An antibody approaching this bacterial acyl carrier protein faces a small surface rich in carboxylates and polar loops. Covering such groups strips away their water, so the binder must balance that cost with charges, hydrogen bonds and close nonpolar contact.

Target sequence: MNDNEVIALIKEALDEVAPGKSAEVTLANMDMKIRDLAIDSVVTMEMVGVIEERLNTTFPDEDLAQVSKLSDLAKLIRSAS

Starting antibody Fv: VH: QVQLVQSGAEVKKPGSSVKVSCKASGGTLRLGVLSWVRQAPGQGLEWMGWIKQVAGKTNYAQKFQGRVIITADESSNTAYMELNSLKSEDTAVYYCAKHKLLRDGGRSGGRVNVFDIWGQGTMVTVSS VL: DIVLTQTPLSLPVSLGDQASISCRSSQSLVDSKGNTLLHWYLQKPGQSPKLLIYKVSNRFSGVPDRFSGSGSGTDFTLKISRVEAEDLGVYFCSQIDSSNRATFGAGTKLELK

Structure prediction before any mutation:
């Protein structure tokens, strides 16, 4: 997946679980920490769940534990896709 | 909701090849997993293989390894299954089937992989 | 390789009967997170298979309450409390593993006496 596709997927997942937050996700701010989206851990895991459904995959818990920035999530998406 | 429409029935001679198409509408085949499953007349279902289009990966059942080629074309949103060196025992209805990852709770602990959407099937008859 | 063995292969019924279909797995279908990955499909005459029950006992969307699944380990059962004409067809148990590879039972044909 290219950068634009990964971002589109993350934005789609955010729109589903936290409407209004997806505008903050851009190519220019991929070093942004996910917690700075001001969504709690339950909503964050729901967002991950939507991504997993779209990719028909399950991310290992140890890999998810290493995700802090949007760029970390993008890397995980690429490696699992 | 995604719908899968397959190409029409085919009659083939032994030793030839067949290529069956599976076109999706209402969603994309690019993300996720698509399988091919066949059913000989009066028989059960037999999984042949899958494709992950984005990953560029395929996985084939050992029985079909070397004879089956599963491909996809993103621009037409269509997957293909080609079966080579046809024999009379390859006479079957061939289905494409889309995988779905079901969750039965708010967290990832209850996720399971199923086939939720099937094509209508394509009858392939191999006779001399 | 996982083998799913269904019994009976043919099940003649009258409408309104209770029906029971067995599926046995050659090995445990429990994944590393404790999920039991046994599913049921119905193929009505002239139609494609459709998902009926997933993960042993969960009815898929739109599946009537008269369908129930149970079992554990390697032994599983699908029950229909009151058979209706629309329930006739072939029932398959199935599993899809962590590599997305699938297997199916041979099927049980539910048909009128």
């Amino acid at each position: 997946m290219n950068d634009n596709e990964v971002i589109a997927l993350i934005k789609e997942a955010l729109d589903e679980v936290a409407p209004g937050k997806s505008a903050e996700v851009t190519l220019a701010n991929m070093d942004m920490k996910i917690r700075d989206l001001a969504i709690d851990s339950v909503v964050t895991m729901e967002m991950v769940g939507v991504i997993e459904e779209r990719l028909n995959t399950t991310f290992p818990d140890e890999d998810l534990a290493q995700v802090s920035k949007l760029s970390d999530l993008a890397k995980l998406i690429r490696s699992a896709s | 909701q995604v719908q899968l429409v397959q190409s029409g029935a085919e009659v083939k001679k032994p030793g030839s090849s067949v290529k069956v198409s599976c076109k999706a509408s209402g969603g994309t085949l690019r993300l996720g997993v698509l399988s091919w499953v066949r059913q000989a007349p009066g028989q059960g279902l037999e999984w042949m293989g899958w494709i992950k289009q984005v990953a560029g990966k395929t996985n084939y059942a050992q029985k079909f390894q070397g004879r089956v080629i599963i491909t996809a074309d993103e621009s037409s949103n269509t997957a293909y299954m080609e079966l080579n060196s046809l024999k009379s025992e390859d006479t079957a209805v061939y289905y494409c089937a889309k995988h779905k990852l079901l969750r039965d709770g708010g967290r990832s602990g209850g996720r399971v992989n199923v086939f939720d959407i099937w094509g209508q099937g394509t009858m392939v008859t191999v006779s001399s | 390789d996982i083998v799913l063995t269904q019994t009976p292969l043919s099940l003649p019924v009258s409408l309104g009967d209770q029906a029971s279909i067995s599926c046995r797995s050659s090995q445990s279908l429990v994944d590393s997170k404790g999920n039991t990955l046994l599913h049921w499909y119905l193929q009505k005459p002239g139609q494609s298979p459709k998902l009926l029950i997933y993960k042993v006992s969960n009815r898929f969307s739109g599946v009537p309450d008269r369908f129930s699944g149970s079992g554990s380990g390697t032994d599983f059962t699908l029950k229909i409390s009151r058979v209706e004409a629309e329930d006739l067809g072939v029932y398959f148990c199935s599993q899809i593993d962590s590599s997305n590879r699938a297997t199916f039972g041979a099927g049980t044909k539910l048909e009128l006496k």

HC and LC mark the binder's heavy and light chains, each numbered sequentially. All structures and binding outcomes here are computed, not measured.

At the start, HC R30, R103 and R111 form salt bridges with target E5, E53 and E52, respectively. Each variant is built on the incumbent, the best design so far, and compared with it.

## HC 99 and 101

Do HC H99->Y and L101->K, both in CDR-H3, make the antibody bind better?

Prediction: No, it binds worse. H99 grazes target N56, and L101 rests against target E53. Lysine might seem a natural partner for that glutamate, but the variant cannot be placed reliably, leaving no new contacts to interpret.

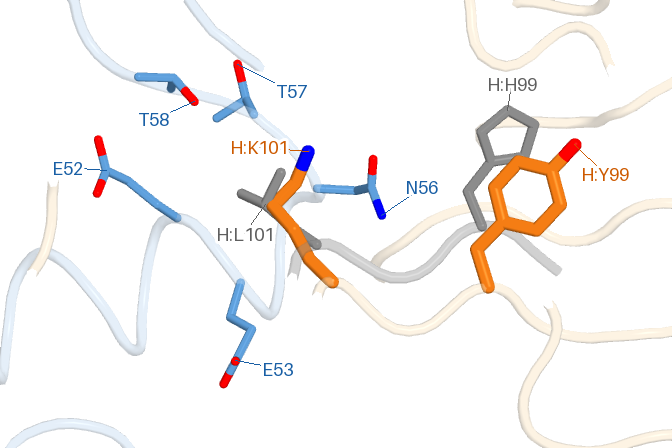
HC L101->K and H99->Y near target E52, E53 and N56, with old side chains gray, new ones orange and target residues blue. Throughout, dashed lines are the polar contacts of just the one model drawn; the text follows the consensus of the predictions, so the two can differ.

## HC 31 and 101

Would HC L31->F in CDR-H1, together with L101->K, improve the binder?

Prediction: Probably not; it looks worse. L31 lies against target M1 and R54. Phenylalanine offers more nonpolar surface, but the modelled complex is uncertain, and the accompanying lysine obscures the ring's effect.

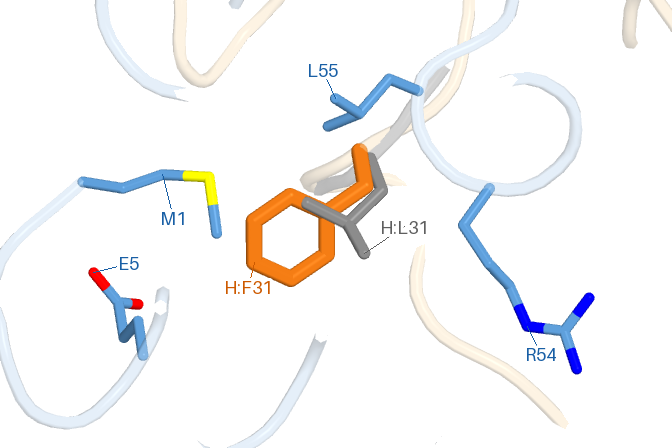
HC L31->F, overlaid on the earlier pose, near target M1, E5 and R54.

## HC 54 and 101

Is HC V54->N in CDR-H2, paired with L101->K, an improvement on the incumbent?

Prediction: No, a step backward. V54 touches target M1 and S81, and asparagine makes that position polar. Again no dependable structure emerges. The lysine shared by these variants is a suspect, though it is never tested alone.

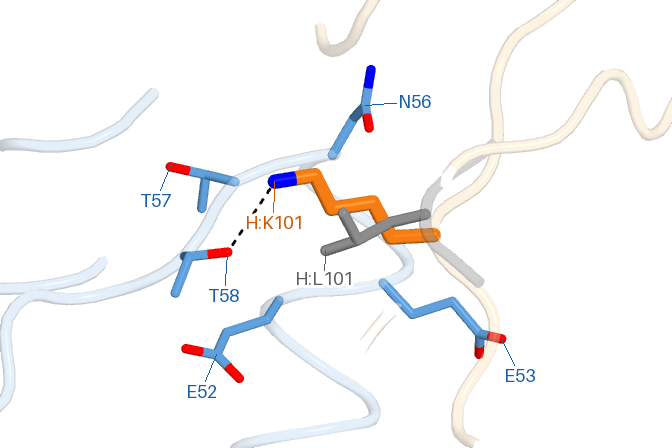
HC L101->K near target E52, E53 and N56.

## HC 33 and 101

How do HC V33->Y in CDR-H1 and L101->F affect complex formation?

Prediction: It is disfavoured. Rings replace the compact side chains beside target N56 and E53, respectively. Crowding is plausible, but the binding geometry is too uncertain to show it.

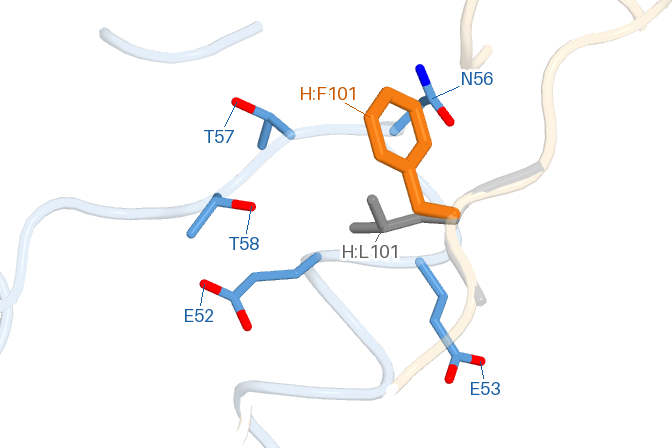
HC L101->F, overlaid on the earlier pose, near target E52, E53 and N56.

## HC 100 and 101

If HC K100->Y and L101->R were made in CDR-H3, would binding suffer?

Prediction: Yes, it would. K100 only brushes target N56. The pair moves a positive charge to the position beside target E53, yet yields no trustworthy complex. Nearby acid is evidently no guarantee that a basic residue will help.

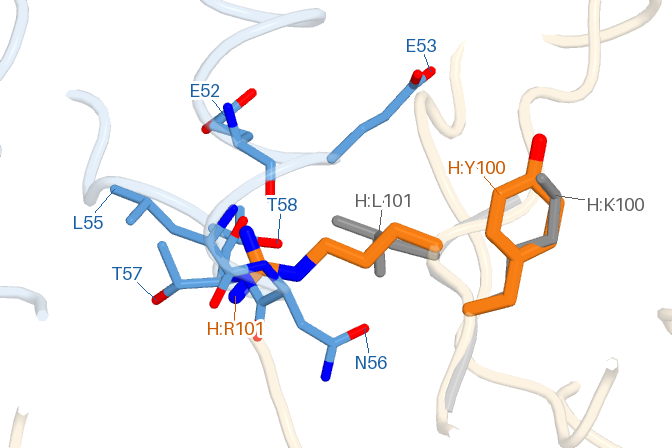
HC L101->R and K100->Y, overlaid on the earlier pose, near target E52, E53 and N56.

## HC 30 and 103

Do HC R30->K in CDR-H1 and R103->Y in CDR-H3 strengthen binding?

Prediction: No, binding weakens. These arginines pair with target E5 and E53. Lysine keeps the charge with fewer hydrogen-bond donors, while tyrosine drops it. Weaker ion pairing could be responsible, but the variant's placement is unresolved.

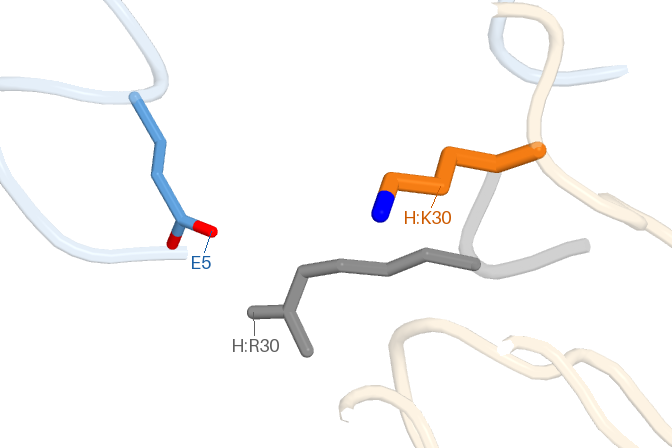
HC R30->K, overlaid on the earlier pose, near target E5.

## HC 31 and 101 again

Would HC L31->W and L101->M make the binder better?

Prediction: Probably, yes, and by a large margin. W31 keeps leucine's contacts with target M1 and R54 and also reaches L9. M101 extends from target E53 to E52 and N56. Meanwhile, HC R111 trades its salt bridge with target E52 for a hydrogen bond to N56, and HC E74 no longer sits close to the like-charged target E5.

The broad indole and the flexible, uncharged methionine plausibly fit this surface more closely, though their contributions cannot be separated. Both are carried forward in the new incumbent.

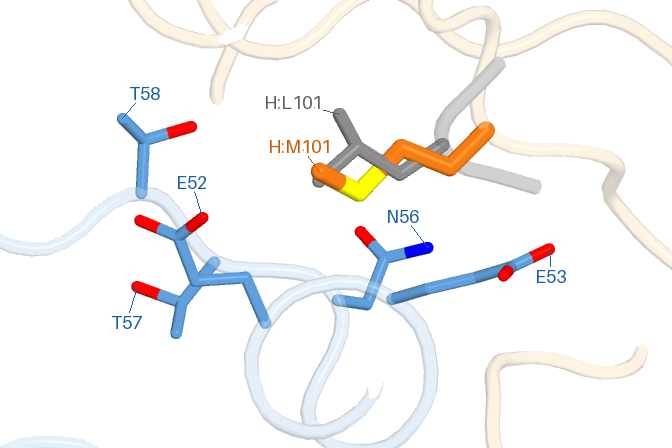
HC L101->M near target E52, E53 and N56.

## HC 107 and 113

Do HC R107->V and N113->H, both in CDR-H3, improve on the incumbent?

Prediction: No, a long step backward. R107 forms salt bridges with target E52 and D61, hydrogen-bonds to the F59 backbone, and lies against M45 and L64. N113 hydrogen-bonds to target N56. Valine lacks arginine's reach and charge, and histidine alters the bonding geometry; either may matter, but no reliable complex is available to check.

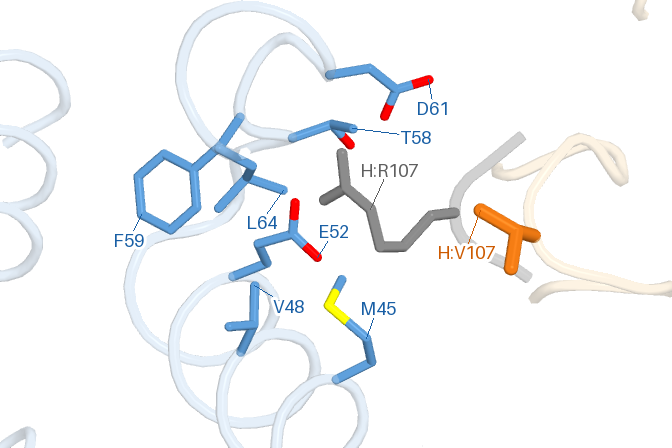
HC R107->V, overlaid on the earlier pose, near target M45, E52 and D61.

## HC 32 and 110

What do HC G32->R in CDR-H1 and G110->L in CDR-H3 do to complex formation?

Prediction: It is strongly disfavoured. G32 makes a backbone-to-backbone hydrogen bond with target R54, while G110 skims target T58. Glycine permits close approaches and unusual turns that side chains may obstruct, although the uncertain structure leaves this an inference.

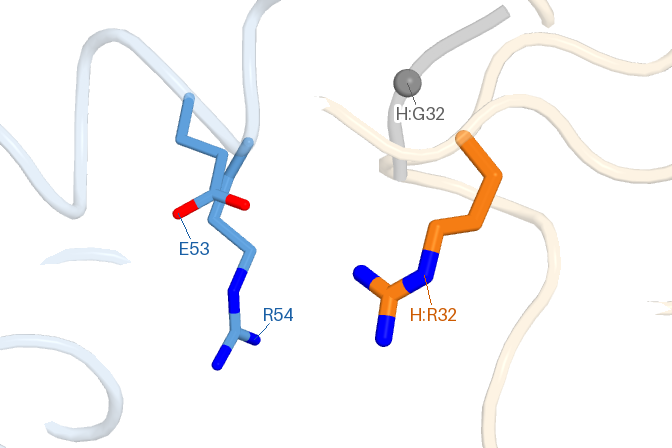
HC G32->R near target E53 and R54.

## HC 31 and 108

If HC W31->L were combined with S108->G in CDR-H3, would binding suffer?

Prediction: Yes, badly. The restored leucine retains target M1 and R54 but loses L9. HC M101 and R111 lose target E52 and N56, respectively, despite gains elsewhere such as a salt bridge from HC R103 to target E46. Neither residue at HC 108 engages the target consistently. This supports tryptophan's value, though glycine could also loosen the loop.

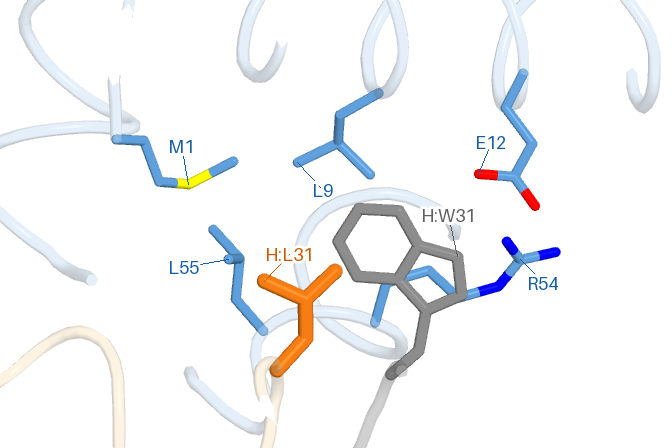
HC W31->L near target M1, L9 and R54.

## HC 110 and 113

Do HC G110->Y and N113->S make the antibody bind better?

Prediction: No, it binds far worse. Tyrosine adds bulk beside target T58, and serine may be too short to keep asparagine's hydrogen bond to target N56. The model settles on no credible arrangement, so neither explanation is confirmed.

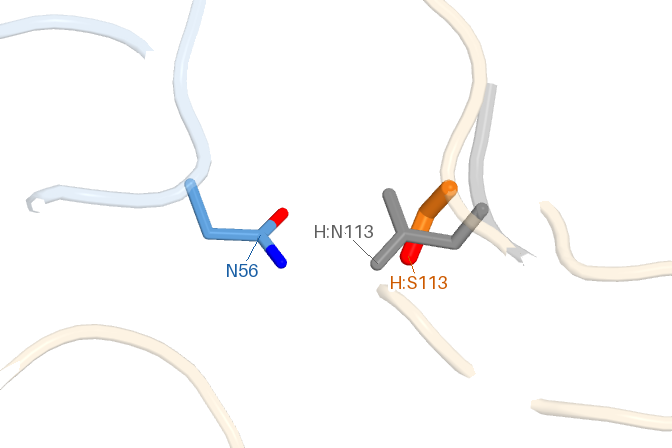
HC N113->S near target N56.

## HC 55 and 99

Would HC A55->T in CDR-H2 and H99->L improve the binder?

Prediction: Probably not; it looks unchanged. Threonine firms up alanine's faint contact with target S81, and leucine brushes target N56 where histidine had no lasting contact. HC R111, however, leaves target N56 and T57 to pair with E52 again. Gains and losses may cancel, and the incumbent stays.

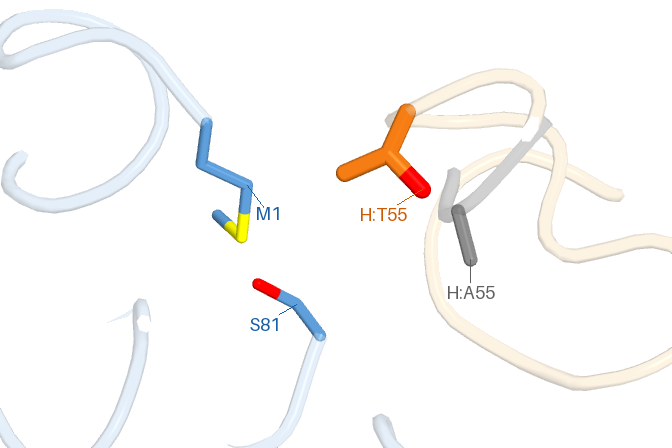
HC A55->T near target M1 and S81.

## HC 99 and 111

Is HC H99->L with R111->A, both in CDR-H3, an advance on the incumbent?

Prediction: Yes, an improvement. Alanine gives up arginine's contacts with target N56 and T57 and merely grazes T58, while the L99 backbone hydrogen-bonds to N56. HC W31 gains contact with target E5 and A8 and a hydrogen bond to E12, although LC N100 loses its bond to target N56.

Since H99->L brought no net gain in the previous pairing, trimming the arginine may be what lets the interface resettle. Both substitutions are kept.

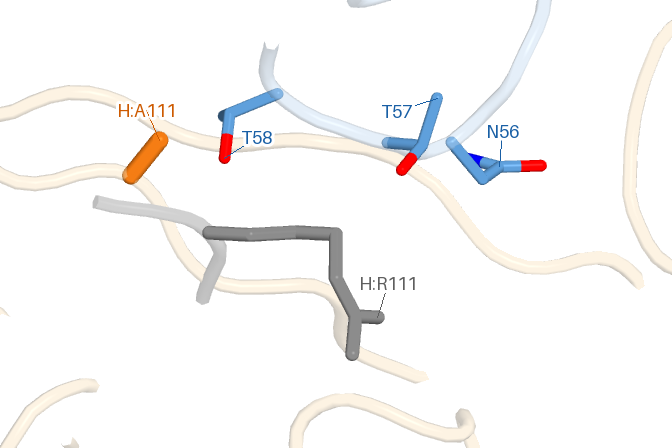
HC R111->A near target N56, T57 and T58.

## HC 55 and LC 102

How do HC A55->T and LC A102->G in CDR-L3 affect complex formation?

Prediction: It is favoured. T55 again sits against target S81, while LC 102 stays out of steady contact before and after. New hydrogen bonds join HC K52 to the target A80 backbone and LC N100 to the target N56 backbone. Glycine may let CDR-L3 adjust, but the credit belongs to the pair, and both join the incumbent.

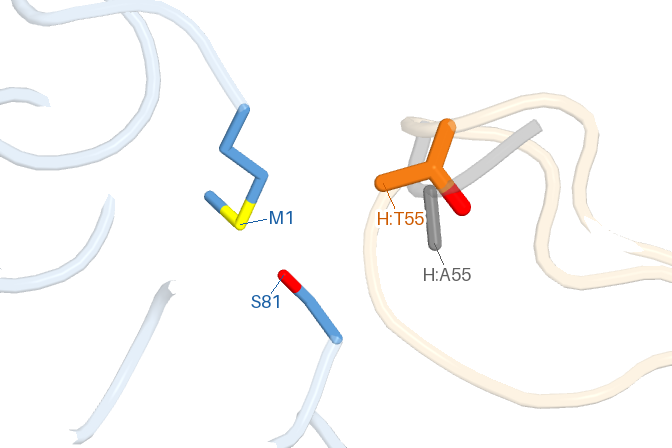
HC A55->T near target M1 and S81.

## HC 107 and 113 again

If HC R107->Y and N113->F were made, would binding suffer?

Prediction: Yes, severely. Tyrosine touches target E46 and G49 but forfeits the salt bridges to E52 and D61. Phenylalanine lies against target N56 and T57 without asparagine's hydrogen bonds. HC W31 also loses target E5, A8 and E12. Nonpolar contact seems a poor exchange for these polar interactions, even with a new bond from LC K33 to the target F59 backbone.

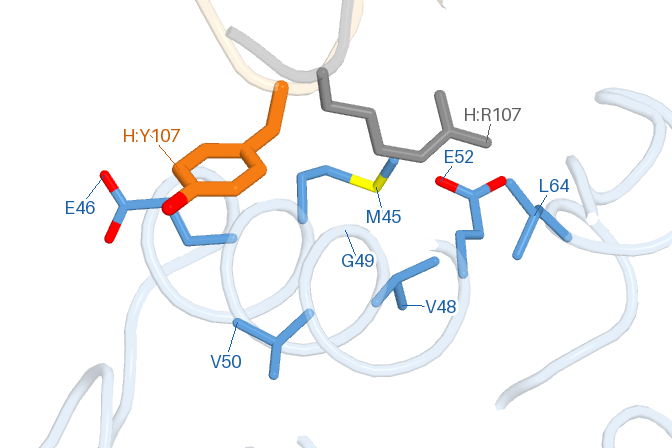
HC R107->Y near target M45, E46, G49 and E52.

## HC 57 and LC 100

Do HC K57->L in CDR-H2 and LC N100->S in CDR-L3 strengthen binding?

Prediction: No, binding weakens. Leucine, like lysine, only skims target S81. The shorter serine loses the hydrogen bond to the target N56 backbone, and HC K52 loses its bond to target A80. Both arrived with the last improvement, so their loss plausibly explains the decline.

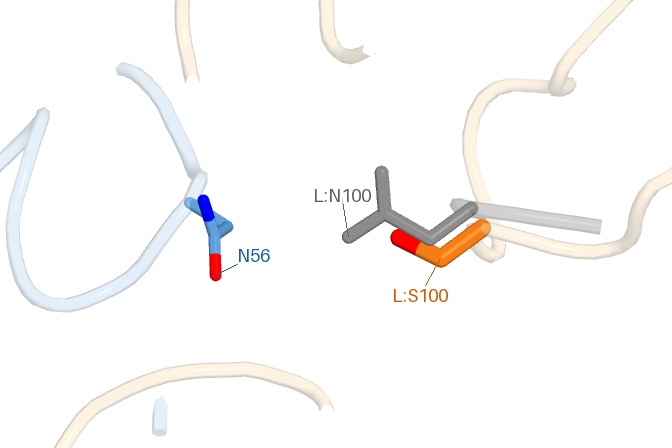
LC N100->S near target N56.

## HC 33 and 99

Would HC V33->P and L99->M make the binder better?

Prediction: Probably not; it looks much worse. Proline still touches target N56 but, lacking a backbone NH, loses valine's hydrogen bond to it. Methionine loses leucine's faint contact there. HC W31 also withdraws from target E5, A8 and E12, suggesting a disturbed CDR-H1. New links from HC R30 to target E5 and LC N100 to target N56 do not compensate.

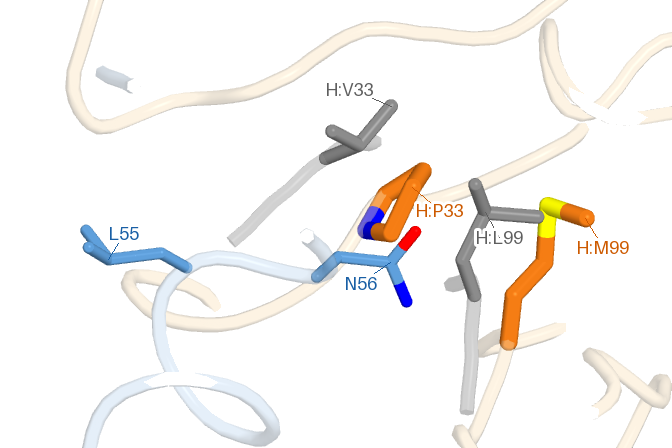
HC V33->P and L99->M near target L55 and N56.

## HC 100 and 103

Do HC K100->N and R103->Q improve on the incumbent?

Prediction: No, a step backward. HC 100 stays at the fringe of target N56, but neutral glutamine loses arginine's salt bridges with target E52 and E53. Those bridges are the likelier cause, although both substitutions remove positive charge facing an acidic protein.

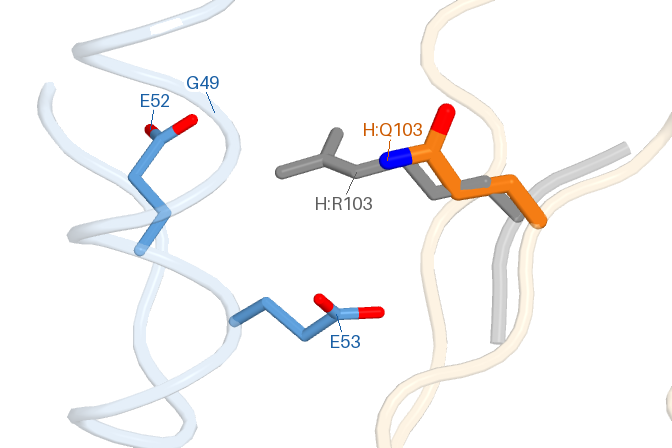
HC R103->Q near target G49, E52 and E53.

## What this target wants

The best design carries HC L31->W, A55->T, H99->L, L101->M and R111->A, plus LC A102->G. It is predicted to bind far better than the start, with a confidently modelled interface.

Final sequence: VH: QVQLVQSGAEVKKPGSSVKVSCKASGGTLRWGVLSWVRQAPGQGLEWMGWIKQVTGKTNYAQKFQGRVIITADESSNTAYMELNSLKSEDTAVYYCAKLKMLRDGGRSGGAVNVFDIWGQGTMVTVSS VL: DIVLTQTPLSLPVSLGDQASISCRSSQSLVDSKGNTLLHWYLQKPGQSPKLLIYKVSNRFSGVPDRFSGSGSGTDFTLKISRVEAEDLGVYFCSQIDSSNRGTFGAGTKLELK

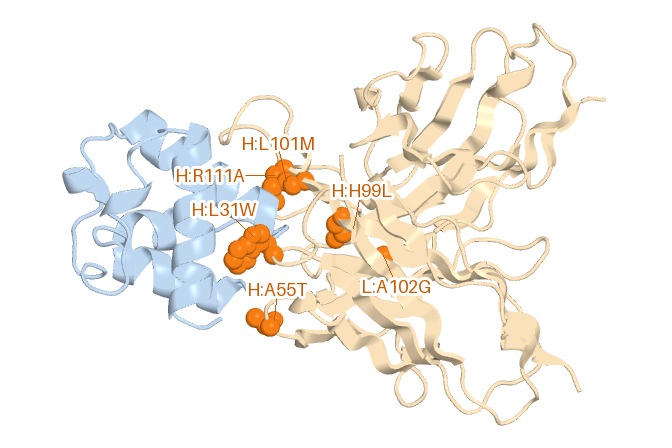
The whole final complex, with the target pale blue, the binder pale orange and side chains that differ from the start as orange spheres.

The predictions favour tryptophan at HC 31, spanning target M1, E5, A8, L9 and R54 and hydrogen-bonding to E12, and flexible, neutral methionine at HC 101, along target E52, E53 and the N56 to T58 loop. They favour arginine at HC 103 for target E52 and E53, and at HC 107 for E52 and D61.

Target N56 calls for hydrogen-bond partners: the asparagines at HC 113 and LC 100, and the backbone of HC V33. At the target's C-terminus, HC K52 and T55 engage A80 and S81.

Because substitutions came in pairs, individual preferences remain inferences. The predictions discourage bulk at HC G32 and G110, proline at HC 33, and rings in place of the polar anchors. Positive charge appears useful only where it fits: variants with lysine or arginine at HC 101 fare worse, and the best design has just an alanine at HC 111.